# Side-chain changes in a nanobody against fatty acid binding protein 6

The target is fatty acid binding protein 6 from estrildid finches, and the binder is a nanobody. Every structure and outcome here is computed, and none has been measured.

Target sequence: MAFSGKYEFEGDENYDAFVQKIGLPSDKVEMGRNCKIVTEVVQNGNDFTWTQHFPGGRTTTNTFTVGKEADMETMGGKKFKATVKMEDGKLVADFPNYRHTAEICGGKLVEISTSSGVVYKRTSKKIA

Starting nanobody: EVQLVESGGGLVQAGGSLRLSCVASGITDDDSSRAWYRQPPGNERDWVATIGSSSTRYADSVKGRFTVSRDNAKNTLYLQMNSLEPEDTATYYCWDFDLFIWGQGTLVTVSS

Modelled complex:
């Protein structure tokens, strides 16, 4: 299923348990609570441009090709490397402390972060 | 560029104690938030303890046994580990939430 689209955060599940599991400090916990990100995805085959618009006007853009290590950037400008894979129709990124997946389900962008069985889910509705 | 270097790991008998250190090289923010994680063999890297500017937090599995602390004059984060159990065997990593960097890890082996 094509990921291309513009998606607006509509809700999440299990935020408090997840941020406790990963030990996120209090100031970062509050910054992430109900964070209303608008996500724009442009997909051309295995090539993705993933743009996130944060509250307050900050924007990050990351490009990657499925299966290839990519240079990526956090909202705060910190650089890191990640390889995004495609598994069963889902984009998958593994980090030392958690696993992130993204899929299209019922036309919505569903993102799941899992750390040792603790599951955080964000759902974003398609708006363009 | 800042690097985090862990030390203090080793072999210890169950019931014993170890103190781990994580030294930051380079210029860091005195109030940055840092954490210890651990990765048991064949498992995910799990959170252990976090120290922020005004608070500390611990995973349930280590509460009462481990204490995180820091010495800002030395740019060093500590993890005091007491009453060690074989289940505490892991490579221990230092993480900085503000710099988004990991250390290289130090191995702790707890034998029965």
């Amino acid at each position: 299923m094509a990921f291309s689209g513009k998606y607006e955060f509509e809700g999440d599940e299990n935020y408090d348990a997840f941020v406790q599991k990963i030990g996120l400090p209090s100031d970062k916990v509050e910054m992430g609570r109900n964070c209303k990100i608008v996500t724009e995805v442009v997909q051309n085959g295995n090539d993705f441009t993933w743009t996130q618009h944060f509250p307050g006007g900050r924007t990050t853009t990351n490009t990657f090709t499925v299966g290839k290590e990519a240079d990526m950037e956090t909202m705060g400008g910190k650089k890191f490397k990640a390889t995004v894979k495609m598994e069963d129709g889902k984009l998958v990124a593994d980090f030392p402390n958690y696993r992130h997946t993204a899929e299209i389900c019922g036309g919505k962008l569903v993102e799941i972060s899992t750390s040792s069985g603790v599951v955080y889910k964000r759902t974003s509705k398609k708006i363009a | 560029e800042v690097q985090l270097v862990e030390s203090g790991g080793g072999l210890v008998q169950a019931g014993g104690s170890l103190r781990l250190s994580c030294v930051a090289s380079g210029i860091t923010d005195d109030d940055s938030s840092r954490a210890w994680y651990r990765q048991p063999p064949g498992n995910e890297r799990d959170w252990v303890a976090t120290i922020g500017s005004s608070s500390t937090r611990y995973a349930d599995s280590v509460k009462g046994r481990f204490t995180v602390s820091r010495d800002n004059a030395k740019n060093t984060l500590y993890l005091q580990m007491n009453s060690l159990e074989p289940e505490d065997t892991a490579t221990y990593y230092c993480w900085d939430f503000d710099l988004f960097i990991w250390g290289q890890g130090t191995l702790v082996t707890v034998s029965s």

Residues are numbered sequentially along each chain, without an antibody numbering scheme.

The starting design sits over the target's Gly23–Leu24–Pro25 loop and the helices flanking it. The binder's Ser33 (CDR1), Thr50 and Arg57 (CDR2), and Phe97 (CDR3) surround this loop. Further along CDR3, Asp98 pairs with the target's Lys28, and Phe100 lies against its Thr74 and Phe80. Framework residues add contacts with the target's Ile22, Gly23, Pro96, Asn97 and Ser116. Each variant is compared with the parent sequence, meaning the best design so far.

1. What does D98N/L99W do in CDR3? Result: The calculation strongly disfavors it, and no reliable binding pose emerges. Asn98 lacks the charge that lets Asp98 pair with the target's Lys28, while a bulky tryptophan replaces a leucine that only grazes the target's Lys78. Either change could be responsible.

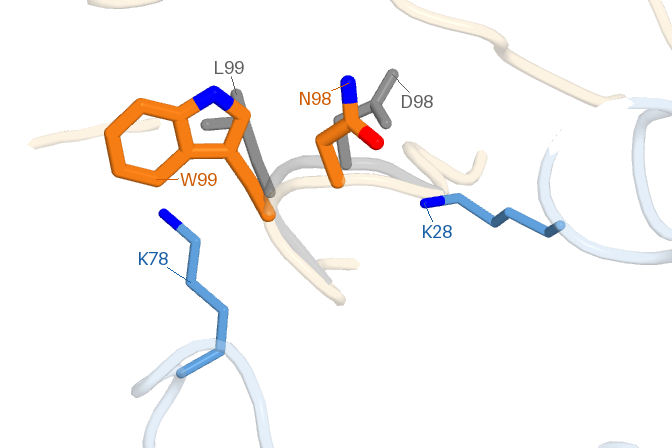
D98N/L99W on the parent's pose near target Lys28 and Lys78, with old side chains gray, new ones orange and target residues blue. Throughout, dashed lines are the polar contacts of just the one model drawn; the text counts only contacts that most of the models share.

2. What if the pair is D98N/F100M? Result: This too is strongly disfavored, with the binder's placement uncertain. The charge facing the target's Lys28 is gone again, and flexible methionine replaces the ring against its Thr74 and Phe80. The shared D98N is a suspect, though it is not tested alone.

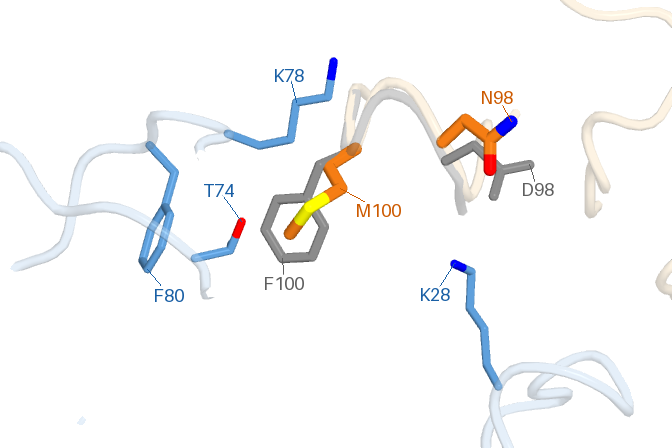
D98N/F100M on the parent's pose, with target Lys28, Thr74, Lys78 and Phe80.

3. How do two acids in CDR3, F97D/L99E, fare? Result: The variant is heavily disfavored and has no dependable pose. The parent's Phe97 covers the target's Gly23, Leu24, Pro25 and Lys28, a largely nonpolar surface where a carboxylate would be costly to bury. The effect of Glu99, near the target's Lys78, cannot be separated out.

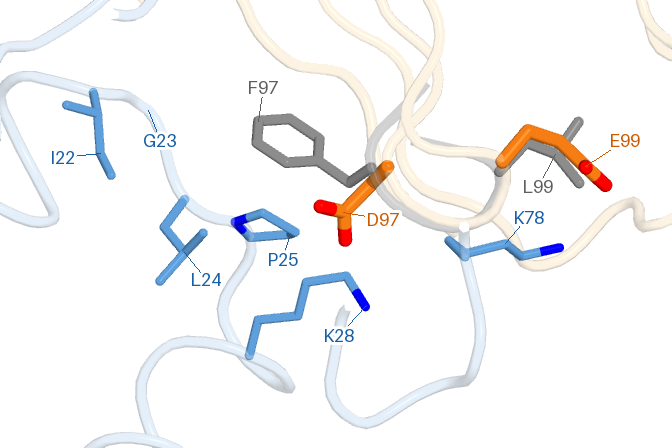
F97D/L99E on the parent's pose, with target residues 22–25, Lys28 and Lys78.

4. What about a different ring, F97H? Result: The calculation disfavors it by a wide margin and cannot settle on a pose. Histidine is aromatic, but smaller and more polar than phenylalanine. The target's Gly23–Pro25 loop appears to need a broader, more hydrophobic face.

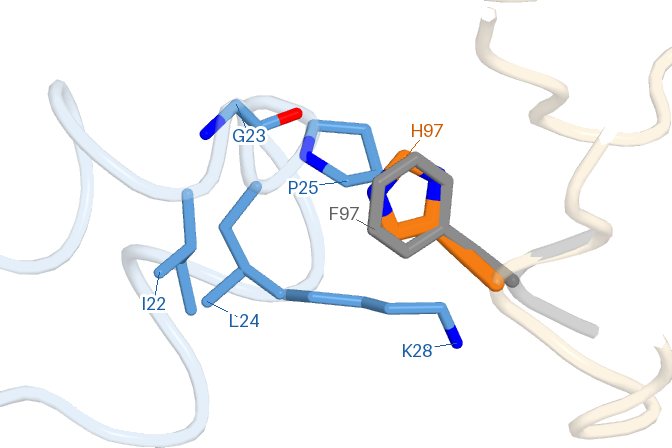
F97H on the parent's pose, with target residues 22–25 and Lys28.

5. What follows from Y58R/F97V, in CDR2 and CDR3? Result: The pair is strongly disfavored, again without a trustworthy pose. Valine is hydrophobic but probably too short to cover the target loop as Phe97 does. Arg58 also adds a charge where tyrosine just brushes the target's Gln20, so the cause is ambiguous.

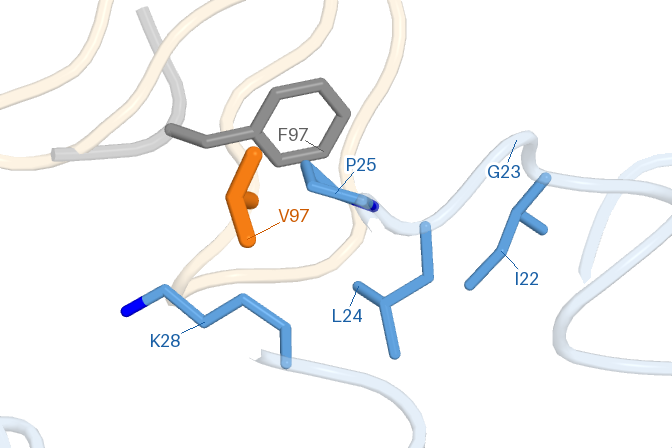
F97V beside target residues 22–25 and Lys28.

6. How does S33F/R57N play out in CDR1 and CDR2? Result: The calculation comes down heavily against it, leaving the pose unresolved. Phe33 may crowd the target's Pro25, where little Ser33 fits. Asn57 is much shorter than the arginine that touches the target's Gly23 and hydrogen bonds to its Gln20 and Leu24 backbone.

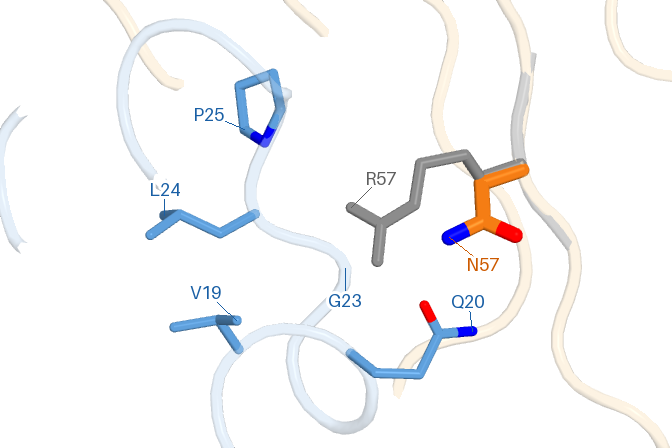
R57N on the parent's pose, with target Gln20, Gly23, Leu24 and Pro25.

7. What happens with D98E/L99R in CDR3? Result: The calculation is about indifferent, so the parent sequence stays. Glu98 keeps the salt bridge to the target's Lys28 and also reaches its Lys78. Arg99 lies against that same Lys78, and the binder's Asp31 gains a salt bridge to it. Meanwhile Phe97 loses touch with the target's Lys28. The new ion pairs bring no net gain, perhaps because this loss or the added positive charge offsets them.

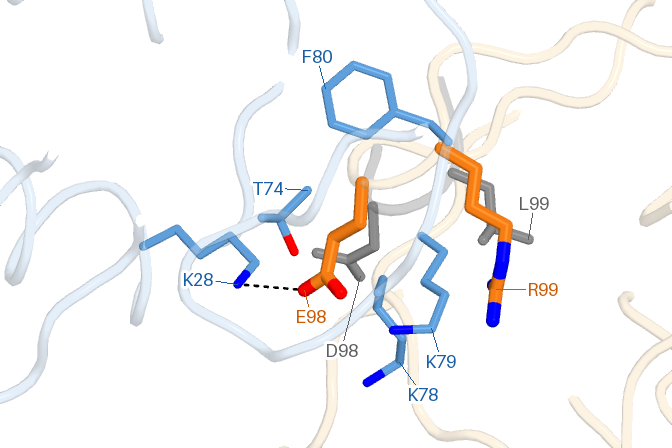
D98E/L99R with the old binder laid onto the new pose, near target Lys28, Lys78 and Phe80.

8. What does F97D do by itself? Result: It is strongly disfavored, and the binder finds no convincing position. This change alone is therefore enough to account for variant 3. Trading a ring for a small acid presumably strips the target loop of its hydrophobic cover.

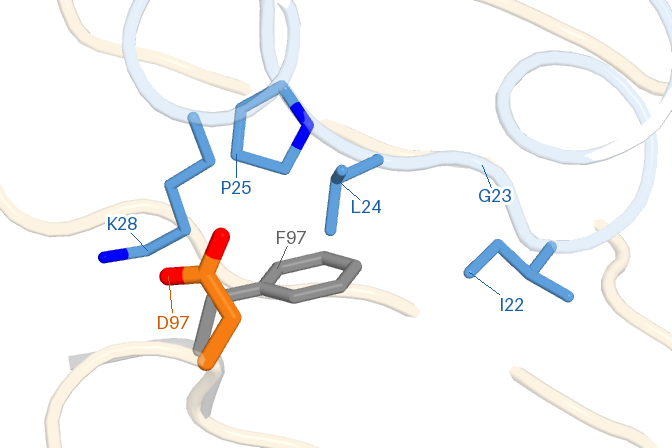
F97D on the parent's pose, with target residues 22–25 and Lys28.

9. How is D98W/L99D received? Result: The calculation sharply disfavors it and offers no reliable pose. The acid moves one place along CDR3, toward the target's Lys78, and tryptophan cannot form the salt bridge to its Lys28. An acid at 99 does not appear to make up for Trp98.

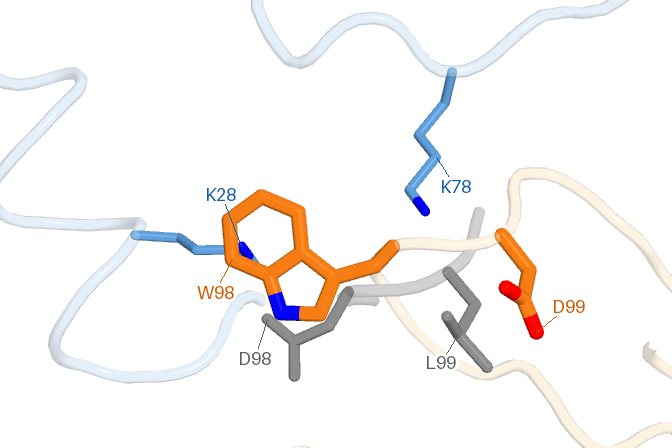
D98W/L99D on the parent's pose, with target Lys28 and Lys78.

10. And R57H/D98W, spanning CDR2 and CDR3? Result: This combination is also strongly disfavored, with its pose in doubt. His57 shortens the side chain that reaches the target's Gln20 and Leu24, and Trp98 again removes the partner of its Lys28. Since Trp98 recurs from variant 9, little can be concluded about histidine.

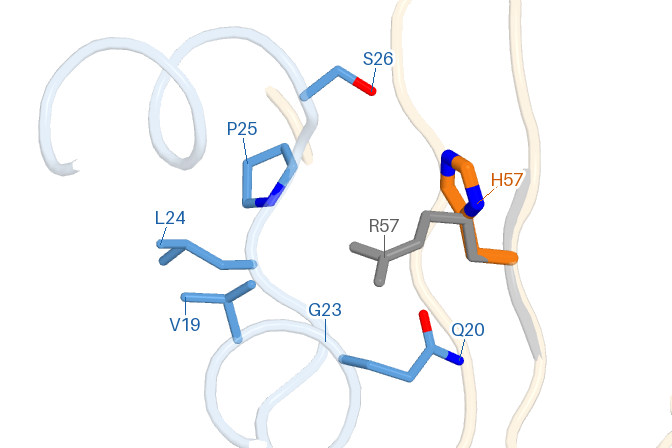
R57H on the parent's pose, with target Gln20 and Gly23–Ser26.

11. What does L99D do alone? Result: It is favored by the calculation and becomes the parent sequence. Leucine makes only glancing contact with the target's Lys78, whereas aspartate forms a salt bridge with it. With Asp98 still in place, two neighboring acids now meet two target lysines. This points to Trp98 as the problem in variant 9.

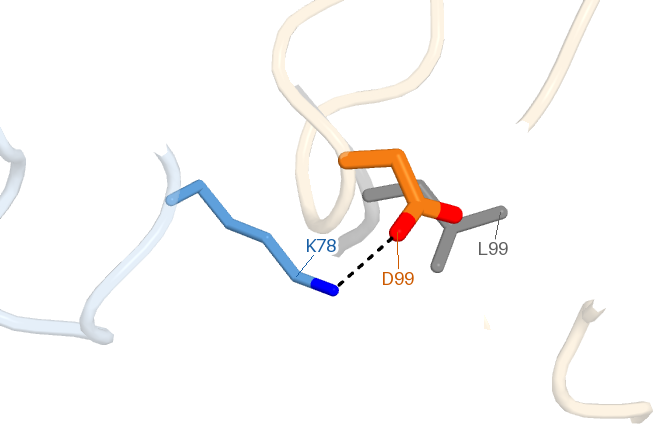
L99D beside target Lys78.

12. How does a larger ring, F97W, compare? Result: It is neither favored nor disfavored, and is not carried forward. Trp97 still covers the target's Gly23–Pro25, gives up Lys28, reaches Ile22 and hydrogen bonds to the Gly23 backbone. However, the binder's Phe100 loses contact with the target's Phe80, which may cancel the gain.

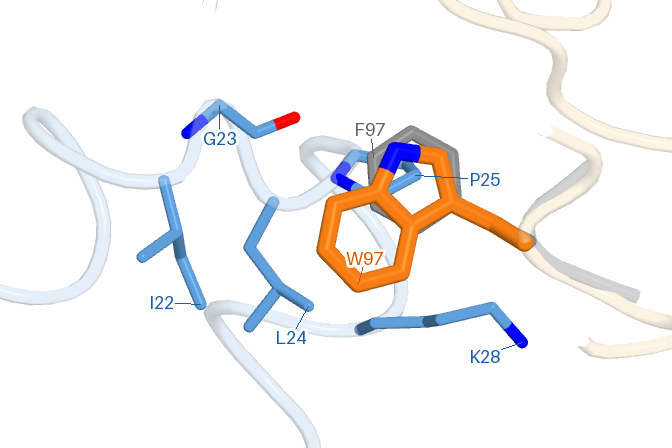
F97W with target residues 22–25 and Lys28.

13. What comes of D30K/D98E, in CDR1 and CDR3? Result: The calculation disfavors it strongly. Glu98 keeps the salt bridge to the target's Lys28, and binder position 30 has no steady target contact before or after. The contacts do not explain the drop, although reversing a charge to positive could be unhelpful opposite target lysines.

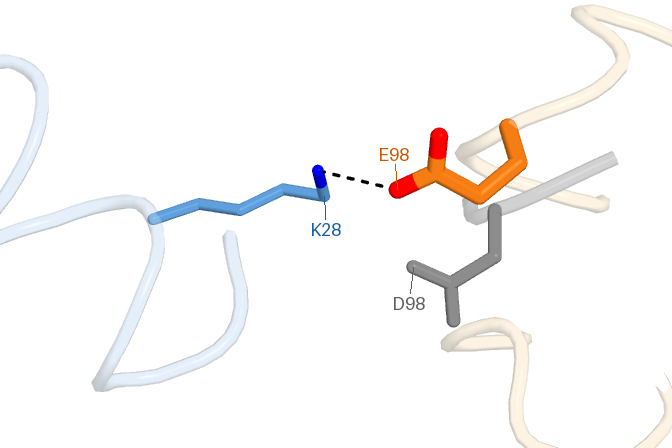
D98E beside target Lys28.

14. What about F97W/F100L in CDR3? Result: The pair is favored, and both changes enter the parent sequence. Trp97 again spans the target's Ile22–Pro25 and bonds to the Gly23 backbone, while Leu100 touches both Thr74 and Phe80 on the target. Only F100L separates this from variant 12, so leucine makes the difference when tryptophan is present. The smaller side chain may fit more easily alongside the larger ring.

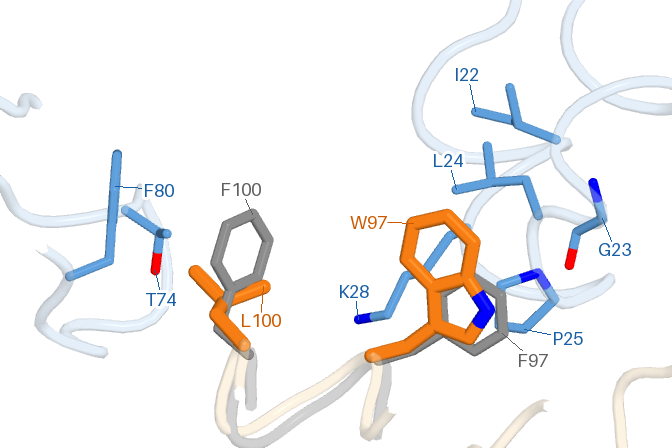
F97W/F100L with target residues 22–25, Lys28, Thr74 and Phe80.

15. How does D98W fare alone in this parent? Result: It is heavily disfavored by the calculation. Trp98 rests against the target's Lys78, but the salt bridge to its Lys28 disappears, and Trp97 loses its packing against the target's Gly23. This supports a need for an acid at 98, as every variant without one fares badly.

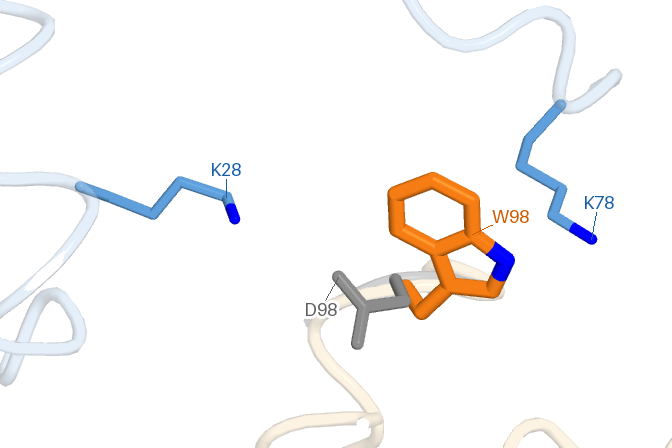
D98W with target Lys28 and Lys78.

16. What is the effect of R57Y/D99E? Result: The calculation strongly disfavors the pair. Glu99 still pairs with the target's Lys78, while Tyr57 swaps hydrogen bonds to the target's Gln20 and Leu24 backbone for one to Ser26. Elsewhere, the binder's Glu44 and Trp97 lose hydrogen bonds to the target's Ser116 and Gly23, and Thr50 loses contact with its Pro25. Such scattered losses suggest that the binder shifts, though either change could cause that.

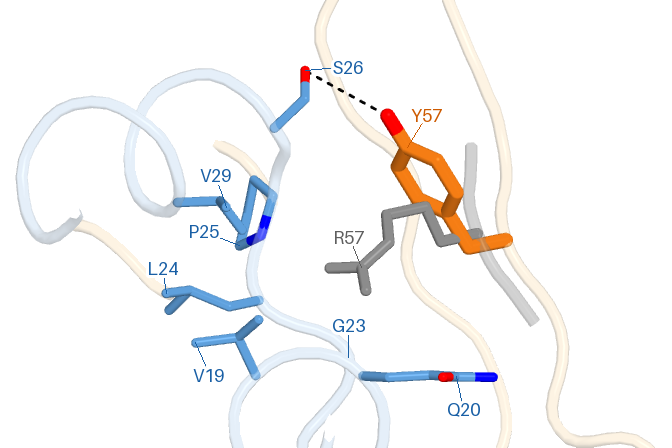
R57Y with target Gln20 and Gly23–Ser26.

17. What does S33Y/T50N do in CDR1 and CDR2? Result: It is disfavored by a large margin, with no credible pose. The parent's Ser33 and Thr50 both touch the target's Pro25, and Thr50 hydrogen bonds to its Gly23 backbone. As in variant 6, a ring at 33 may be too big, but Asn50 could also disturb the fit.

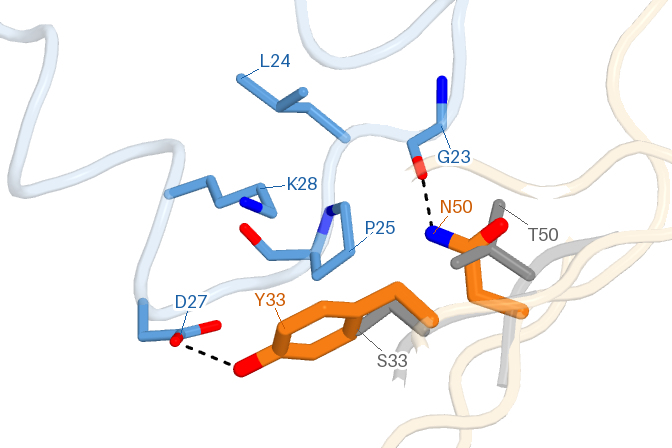
S33Y/T50N with target Gly23–Pro25, Asp27 and Lys28.

18. How about S33N/R57H in the same two loops? Result: The calculation favors it, and it becomes the parent sequence. Asn33 stays against the target's Pro25 and adds a hydrogen bond to its Asp27. His57 gives up the target's Gln20 but keeps the bond to its Leu24 backbone. Compact polar side chains seem to suit this pairing, though neither change can take the credit alone.

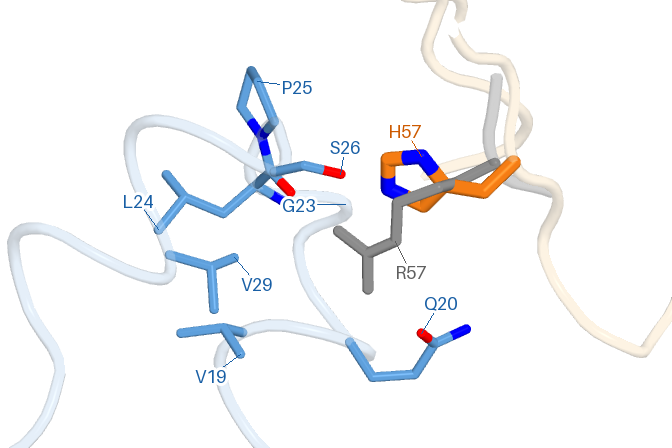
R57H with target Gln20 and Gly23–Ser26.

19. What does the reversal L100F do? Result: It is disfavored, so leucine stays. In this parent Leu100 touches the target's Phe80, whereas phenylalanine touches Thr74 instead. The binder's Asn33 also loses its bond to the target's Asp27. As in variant 12, Phe100 misses Phe80 when Trp97 is present.

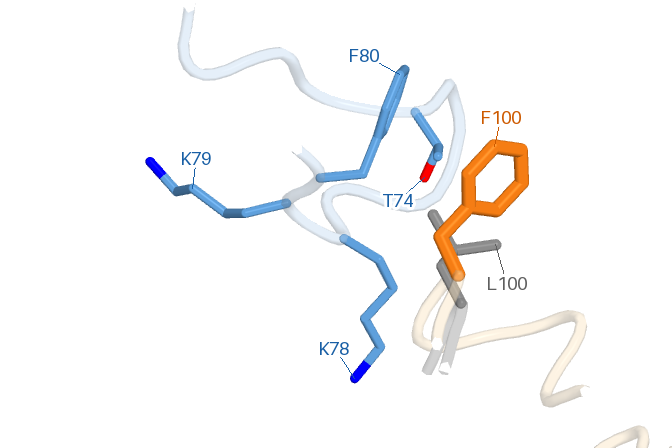
L100F with target Thr74, Lys78, Lys79 and Phe80.

The best design overall is variant 18, carrying S33N/R57H/F97W/L99D/F100L. The calculation strongly favors it over the start, and its predicted interface is confident.

Final nanobody: EVQLVESGGGLVQAGGSLRLSCVASGITDDDSNRAWYRQPPGNERDWVATIGSSSTHYADSVKGRFTVSRDNAKNTLYLQMNSLEPEDTATYYCWDWDDLIWGQGTLVTVSS

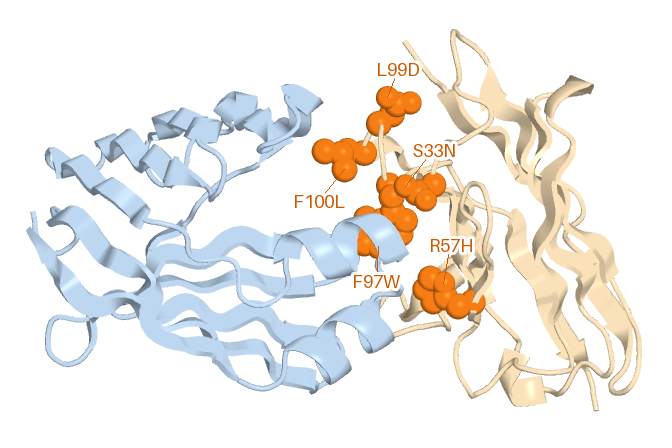
The final complex, with the target pale blue, the binder pale orange and side chains that differ from the start as orange spheres.

For this target, the predictions favor a large hydrophobic ring at binder position 97 to cover the Gly23–Pro25 loop, ideally tryptophan paired with Leu100 against the target's Phe80. They favor aspartates at 98 and 99, facing the target's Lys28 and Lys78. Beside the loop, they favor Asn33 and His57 together, hydrogen bonding to the target's Asp27 and Leu24 backbone. The binder's Thr50 and framework Tyr37, Glu44, Arg45, Asp46, Trp47 and Trp102 complete the modelled interface, though none is tested alone.

The predictions argue against small or polar residues at 97, losing the acid at 98, and phenylalanine at 100 alongside Trp97. Aromatic rings at 33, tyrosine at 57 and lysine at 30 also warrant caution, although each appears only with a second change.